# Tuning a nanobody against a bacterial DNA polymerase beta-like region

Target, a bacterial DNA polymerase beta-like region: MAEIAASIRNSVDLFLAAVKTSYPLTAAYLYGSYAKGTATPWSDIDLALILRTFLHDPYEDQVSLMRLAARIDDRIEPLPFTEDTFTPNNPLVYEIQRYGIPWHDESLASDKPRKISHV

Starting binder, a nanobody: QVQLVESGGGLVQAGDSLRLSCAASGRTSSRLAMGWFRQALGKEREFVAVITWSGGRTYYTDSVKGRFTISRDNAKNTVYLQMNSLKPEDTAVYYCARGLILLRRGKPPSLIPKYWGQGTQVTVSS

In silico complex, binder last:
């Protein structure tokens, strides 16, 4: 997997936490230049967001997610899908499934085990 | 299973108009946008126009703005492309598509197709 800078991870985690408060988010994928390891300082942070359903319609939900992203880190480019639209017969979805990185954070886990630190 | 059937293509002279139709059949599970792509001989398929599910937003590639108009009739599950002031460079196979709108900052909107039609030929002679 490509190594992702801590500041990028923090921005994505904050964004996904905010998304989950309003959207039925089930999964997220990092794709594009950050997933391929070719990102520059001006590259977009491309995120595929898998929703259980669209709240209004795919256009309006994407606009709302872009506004939310701009408040947190305006490099974030969110693209919402549902399971029935996230199929590999679409060239972009095929790219995400081949080169994308499944994103794991606490905002996506409903029953994440607690870590016990001993030191 | 969703099927998309285009109609209305043909041979016309420069300056003429054509109206393409695309009827969608089958169950819809998402509020997908509909749009048109075209492919000229020896070229890659290119985005032409898209309309949102609600019909409230439309987007066009620059070369067709002001000449082409996309519309939809959700009761008939049909999308239309009215093509006015046709030019020889509009000659292509026109494909109906159904999918998600792709919005990216600093770039024109386009469509991420999930379903494609079989295409209809439009030929514009000079």

Numbering runs sequentially along each chain, not by an antibody scheme. The target's site has a hydrophobic stretch (Phe54, Pro58, Tyr59, Leu79, Phe81, Leu92), an acidic cluster (Asp44, Asp46, Glu77) and a polar loop from Asp84 to Asn90. The binder's CDR3 makes most of the starting contacts, assisted by CDR1 and CDR2.

All structures and outcomes here are model predictions, untested by experiment. Substitutions are always in the binder, and the starting sequence is the first running best.

## Design 1

Problem: T52M replaces a CDR2 threonine that rests against the target's Tyr59. Is a colleague right to expect poorer binding?

Solution: Yes, predicted binding is weaker, and the substitution is dropped. The variant cannot be placed reliably. Methionine may be too long for the space beside that ring.

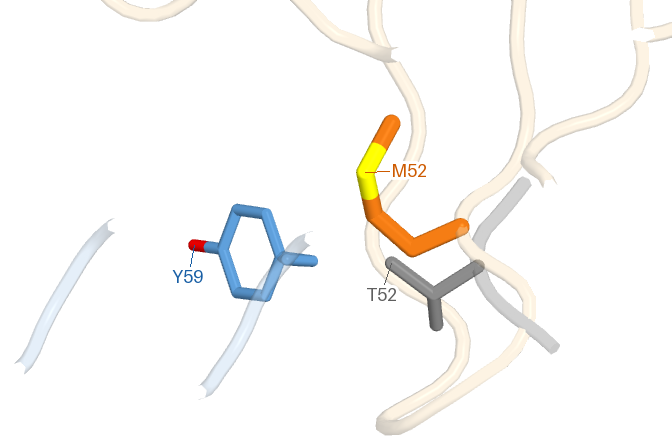
T52M beside target Tyr59, with the old side chain gray, the new one orange and target residues blue. Only one of the repeated predictions is pictured each time, with dashes for its possible hydrogen bonds; only those that persist from model to model count as bonds in the text.

## Design 2

Problem: L100S and I101A alter CDR3, where Leu100 contacts the target's Phe54, Pro58, Phe81 and Thr85, and Ile101 its Tyr59. Does predicted binding stay intact?

Solution: No, it is badly impaired, and neither is kept. No dependable pose emerges. Both substitutions shrink hydrophobic side chains, probably leaving nonpolar target surface uncovered.

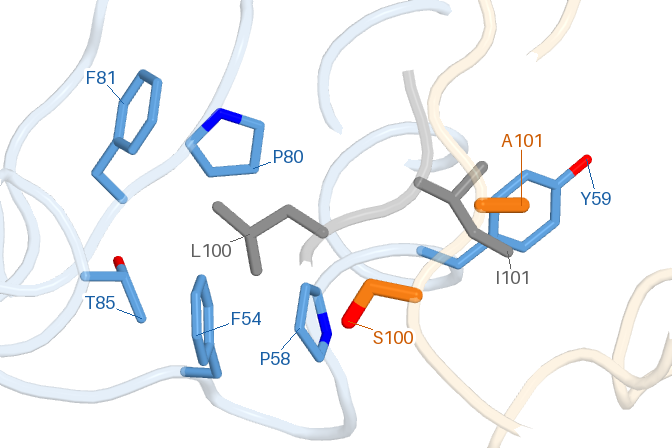
L100S and I101A with target Phe54, Pro58, Tyr59 and Phe81.

## Design 3

Problem: R31W, S54G and R104H come together. Arg31 lies against the target's His56 and Asp57, hydrogen bonding to the His56 backbone. Ser54 grazes target Asp57, and Arg104 forms salt bridges with target Asp44 and Asp46. Is predicted binding stronger or weaker?

Solution: Much weaker, so the starting sequence stays. The binding mode is uncertain. Histidine, short and mostly neutral, would replace those salt bridges poorly, though the other substitutions may contribute.

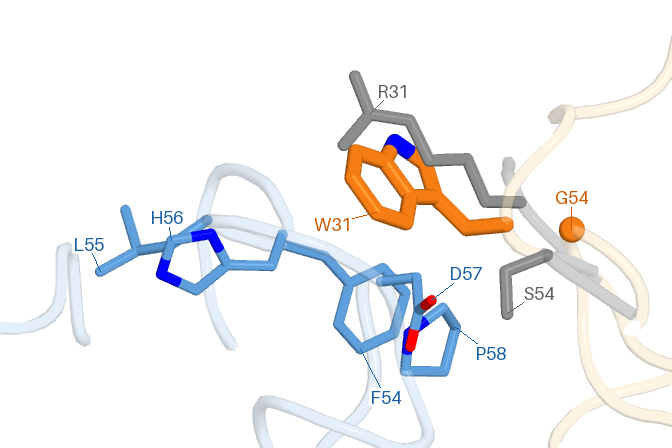
R31W and S54G overlaid on the earlier pose, near target Phe54, His56 and Asp57.

## Design 4

Problem: R31H, I112F and P113Q are combined. Arg31 meets the target's His56 and Asp57, Ile112 sits against its Leu79 and Leu92, and Pro113 skims its Asn90. A colleague expects poorer binding. Do you agree?

Solution: The prediction agrees by a wide margin, and all three are discarded. With no trustworthy pose, one can only suspect that phenylalanine crowds the leucines or that losing proline loosens CDR3.

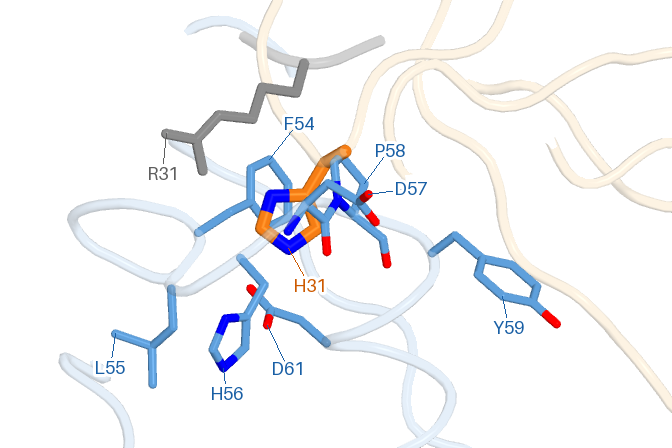
R31H overlaid on the earlier pose, near target His56, Asp57 and Pro58.

## Design 5

Problem: R31G, L32G and L103M affect two loops. Arg31 contacts the target's His56 and Asp57, and Leu32 brushes its Thr85. Leu103 nestles against target Tyr59, Gln62 and Met66, with a backbone hydrogen bond to Gln62. Is predicted binding preserved?

Solution: No, it falls sharply, and nothing carries forward. The modelled placement is unreliable. Adjacent glycines could make CDR1 too flexible, while methionine may fit the target's helix less snugly.

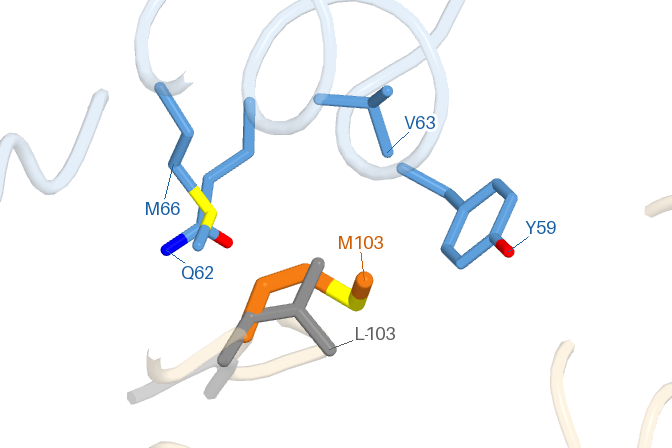
L103M with target Tyr59, Gln62, Val63 and Met66.

## Design 6

Problem: R31Y alone replaces the arginine that touches the target's His56 and Asp57. Which word fits the predicted binding, stronger or weaker?

Solution: Stronger, making this the running best. Tyr31 lies against the target's Phe54 and Pro58 and hydrogen bonds to its Thr82. Binder Ile101 gains contacts with target Pro58 and Gln62, and Ile112 with target Phe81. The binder loses Ser30's bond to Asp84, Thr52's contact with Tyr59 and Leu103's with Met66. The ring probably suits this hydrophobic patch better than a charged chain does.

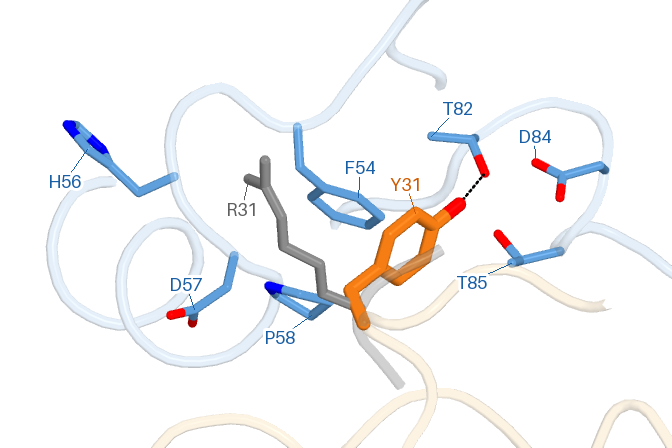
R31Y with target Phe54, His56, Pro58 and Thr82.

## Design 7

Problem: Y115L replaces a CDR3 tyrosine that only grazes the target's Asn89. Is a colleague justified in expecting poorer binding?

Solution: No, predicted binding is comparable, and the running best is unchanged. Leu115 makes no lasting contact with the target, suggesting that this position is peripheral.

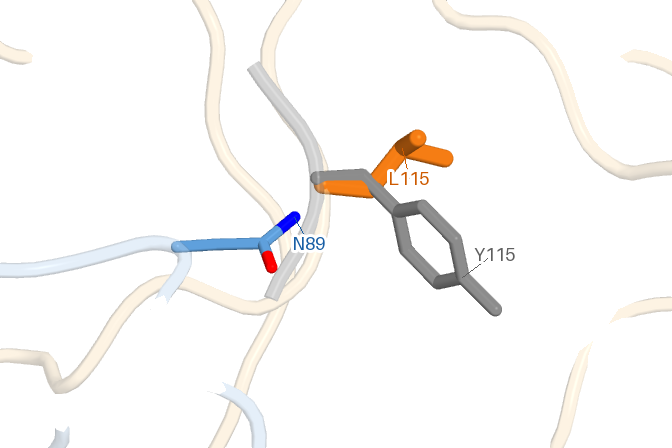
Y115L near target Asn89.

## Design 8

Problem: L32V and L100P change two leucines. Leu32 lightly touches the target's Thr85, while Leu100 covers its Phe54, Pro58, Phe81 and Thr85. Do they leave predicted binding intact?

Solution: No, it suffers greatly, and both are dropped. No convincing pose appears. Proline, like serine earlier, lacks leucine's hydrophobic reach and may also distort the loop, but neither was tried alone.

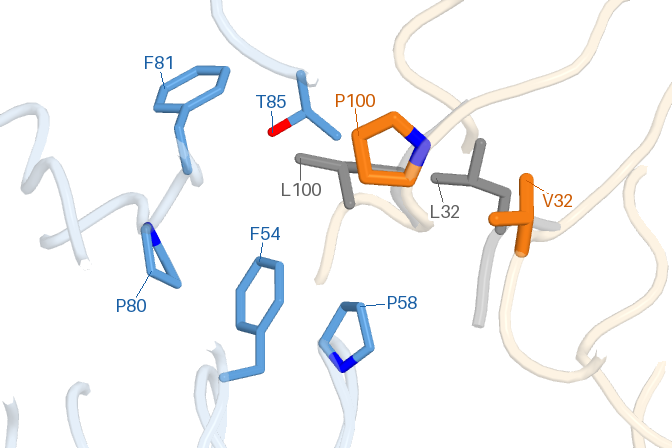
L100P and L32V overlaid on the earlier pose, near target Phe54, Pro58, Phe81 and Thr85.

## Design 9

Problem: Y31W, S54L and R105I are next. Tyr31 contacts the target's Phe54, Pro58 and Thr82, and Ser54 skims its Asp57. Arg105 pairs with target Glu77 and hydrogen bonds to the backbone of target Asp74 and Ile76. Would you predict stronger or weaker binding?

Solution: Far weaker, so the R31Y design stands. The variant's position is unresolved. Isoleucine offers neither arginine's charge nor its side-chain hydrogen bonds, a plausible cause among three.

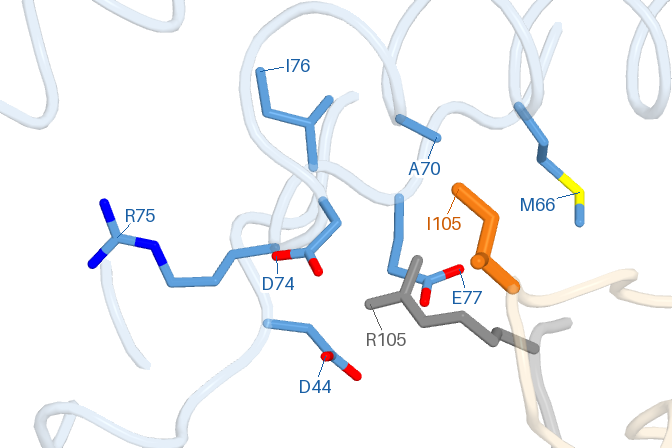
R105I with target Asp74, Ile76 and Glu77.

## Design 10

Problem: Y59N, L103V and R104K shorten three side chains. The binder's Tyr59 rests on the target's own Tyr59. Leu103 touches target Tyr59 and Gln62, and Arg104 forms salt bridges with target Asp46 and Glu77. Would you side with a colleague who expects poorer binding?

Solution: Your colleague is right about the prediction, which is much worse, and none is retained. No pose is credible. Lysine preserves the charge, so reduced packing around the target's Tyr59 is a reasonable suspect.

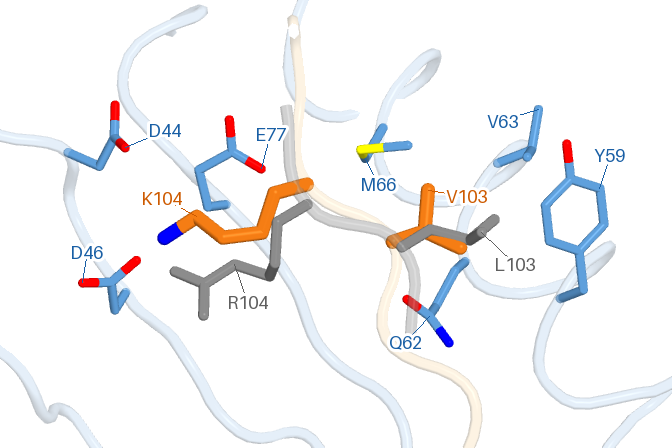
L103V and R104K with target Asp46, Tyr59, Gln62 and Glu77.

## Design 11

Problem: I112W and Y115H alter the end of CDR3. Ile112 contacts the target's Leu79, Phe81 and Leu92, and Tyr115 brushes its Asn89. Does predicted binding hold up?

Solution: No, it drops steeply, and the pair is set aside. The complex cannot be modelled with confidence. Since position 115 tolerated leucine, bulk at 112 seems the likelier problem, echoing the design containing I112F.

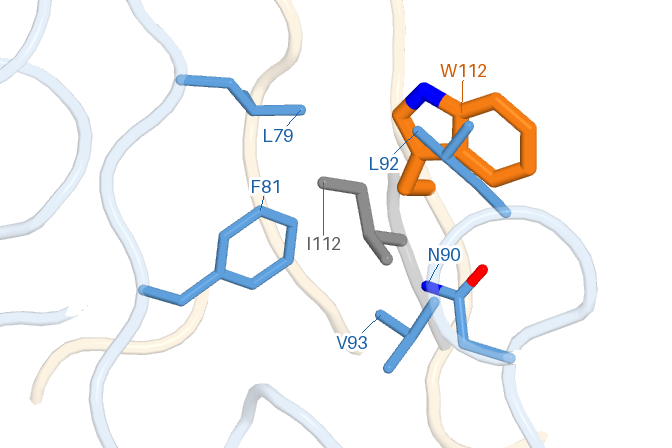
I112W with target Leu79, Phe81 and Leu92.

## Design 12

Problem: Y31R and K114F come together. Tyr31 meets the target's Phe54, Pro58 and Thr82. Lys114 makes a salt bridge and hydrogen bond with target Asp84, and its backbone bonds to target Asn89. Stronger or weaker in the prediction?

Solution: Much weaker, and neither is kept. The pose shifts: Arg31 merely grazes the target's Tyr59, while Phe114 settles against its Pro58, Phe81 and Thr85. Binder Leu100, Ile101 and Arg105 lose contacts. Reversing R31Y probably costs something, and phenylalanine may pull the loop out of register.

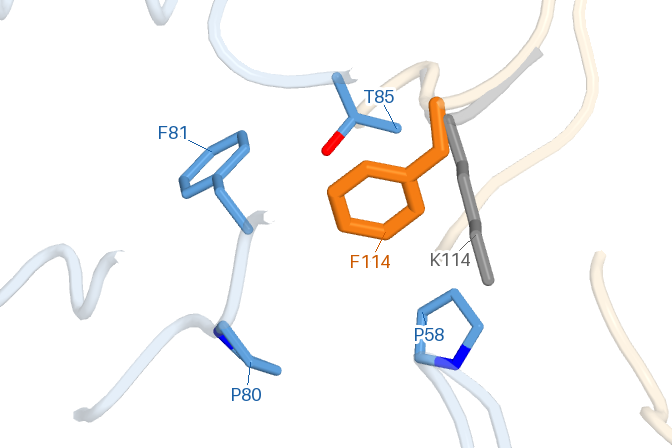
K114F with target Pro58, Phe81 and Thr85, the earlier binder overlaid on the new pose.

## Design 13

Problem: T52S, I112S and K114Y are combined. Thr52 now has no persistent target contact, Ile112 lies against the target's Leu79, Phe81 and Leu92, and Lys114 engages its Asp84 and Asn89. A colleague expects poorer binding. What is your opinion?

Solution: Predicted binding is instead stronger, giving a new running best. Ser112 hydrogen bonds to the target's Asn90. Tyr114 lies along target Thr85, Asn89 and Asn90, bonding to the Thr85 backbone and keeping the Asn89 bond. Ser52 still makes no steady contact. Binder Tyr31 gains target Asp57 but loses Thr82, and Leu100 loses Phe54 and Thr85. A better match to the polar loop probably outweighs these losses, though no substitution is isolated.

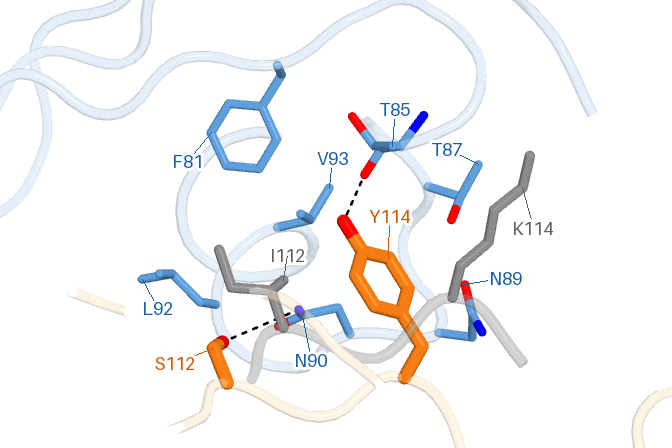
K114Y and I112S with target Thr85, Asn89, Asn90 and Leu92.

## Design 14

Problem: S29T and L103W enlarge two side chains. Ser29 skims the target's Asp84 and Thr85, while Leu103 sits against its Tyr59, Gln62 and Met66. Is predicted binding left intact?

Solution: No, it is severely impaired, and both are dropped. The binder adopts a different pose, with neither new residue in steady contact. Tryptophan is probably too large here. Designs with methionine or valine also fared badly, hinting that leucine's shape matters, although each carried other substitutions.

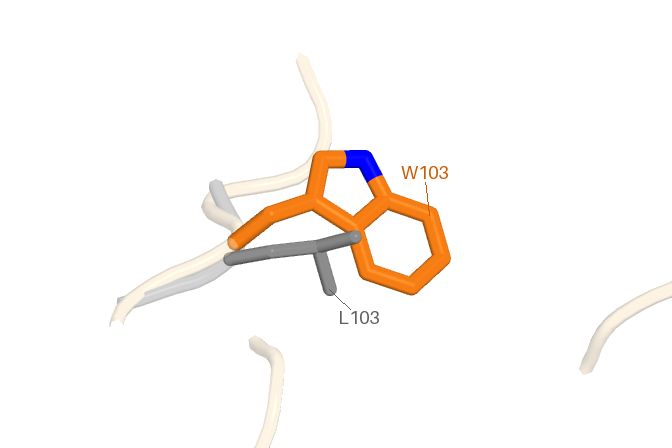
L103W, with the earlier binder overlaid on the new pose.

## Design 15

Problem: L102G removes a CDR3 side chain that rests against the target's Leu79. Is the better word for predicted binding stronger or weaker?

Solution: Weaker, by a lot, so Leu102 stays. Gly102 only brushes the target's Gln62. This lone substitution suggests that leucine provides essential hydrophobic cover, steadies the loop, or both.

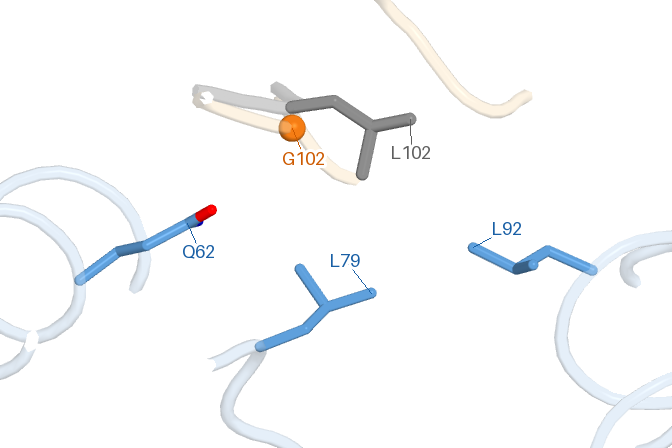
L102G with target Gln62, Leu79 and Leu92.

## Design 16

Problem: R57G and K107Q remove two positive charges. Arg57 leans on the target's Tyr59 and forms a salt bridge with its Glu60, while Lys107 has no steady partner. Is a colleague correct to expect poorer binding?

Solution: No, predicted binding is stronger, and this becomes the running best. Gly57 hardly reaches the target's Tyr59, and Gln107 makes no lasting contact. However, binder Ser52 now meets target Tyr59, Trp53 rests against target Asp57, and Ser54's backbone bonds to that aspartate. Removing arginine may let CDR2 settle closer, though K107Q could contribute.

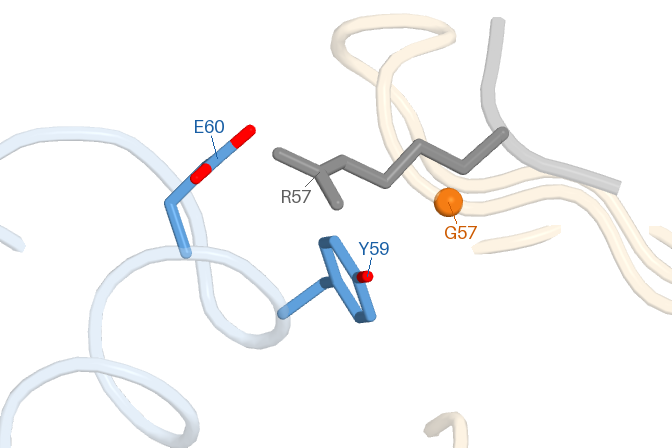
R57G with target Tyr59 and Glu60.

## Design 17

Problem: Y31S, G57R and R104K are introduced together. Tyr31 lies against the target's Phe54 and Pro58, Gly57 grazes its Tyr59, and Arg104 pairs with its Asp44 and Asp46 while touching Glu77. Does predicted binding remain intact?

Solution: No, it is weaker, and the running best stands. Ser31 still touches Phe54 and Pro58, and Lys104 retains arginine's partners. Arg57 regains target Tyr59 and Glu60, and binder Pro113 gains a backbone bond to target Asn90, but Ser52 loses target Tyr59. These contacts do not clearly explain the decline; a smaller side chain at 31 or a displaced CDR2 might.

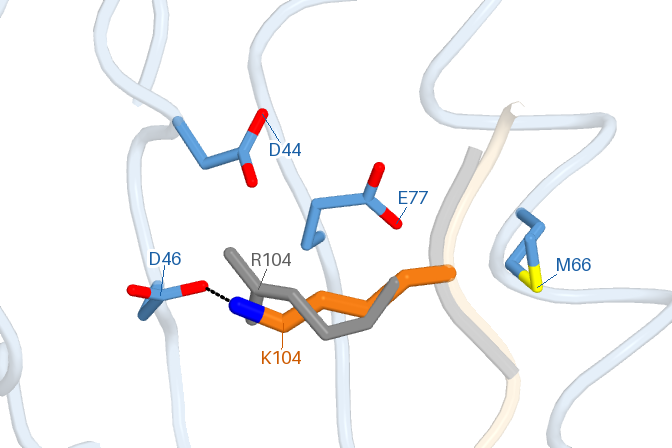
R104K with target Asp44, Asp46 and Glu77.

## What this target wants

Design 16 is the overall best. It carries R31Y, T52S, R57G, K107Q, I112S and K114Y, and is predicted to bind far better than the start, with a confidently modelled interface.

Final sequence: QVQLVESGGGLVQAGDSLRLSCAASGRTSSYLAMGWFRQALGKEREFVAVISWSGGGTYYTDSVKGRFTISRDNAKNTVYLQMNSLKPEDTAVYYCARGLILLRRGQPPSLSPYYWGQGTQVTVSS

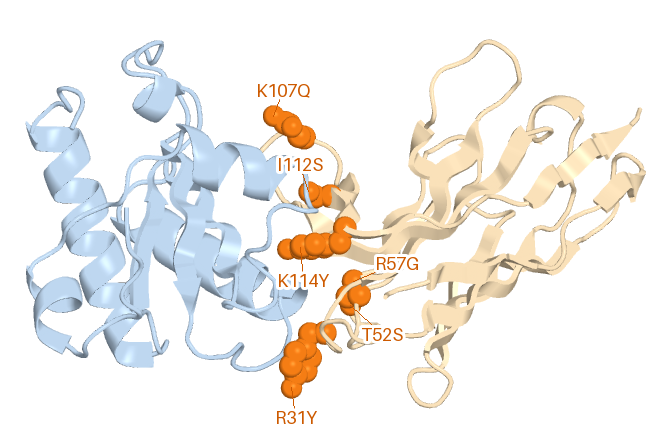
The final complex, with the target pale blue, the binder pale orange and side chains that differ from the start as orange spheres.

The predictions favor a hydrophobic CDR3 core: Leu100 against the target's Pro58 and Phe81, Ile101 and Leu103 around its Tyr59, and Leu102 against its Leu79 and Leu92. Beside this core, they favor positive side chains, Arg104 for the target's Asp44 and Asp46 and Arg105 for its Glu77 and nearby backbone.

At the edges, they favor Tyr31 over the target's Phe54 and Pro58, and the hydrogen-bonding pair Ser112 and Tyr114 along its Thr85, Asn89 and Asn90. In CDR2, small residues at 52 and 57 accompany the binder's Tyr59 around the target's Tyr59.

They disfavor shrinking the core leucines, adding bulk at 52, 103 or 112, and removing the charge at 104 or 105. The evidence is clearest for positions 31, 52 and 102, each changed alone; the rest is inferred from combinations. Salt bridges at the rim appear negotiable, since those to the target's Asp84 and Glu60 both disappear in designs with better predicted binding.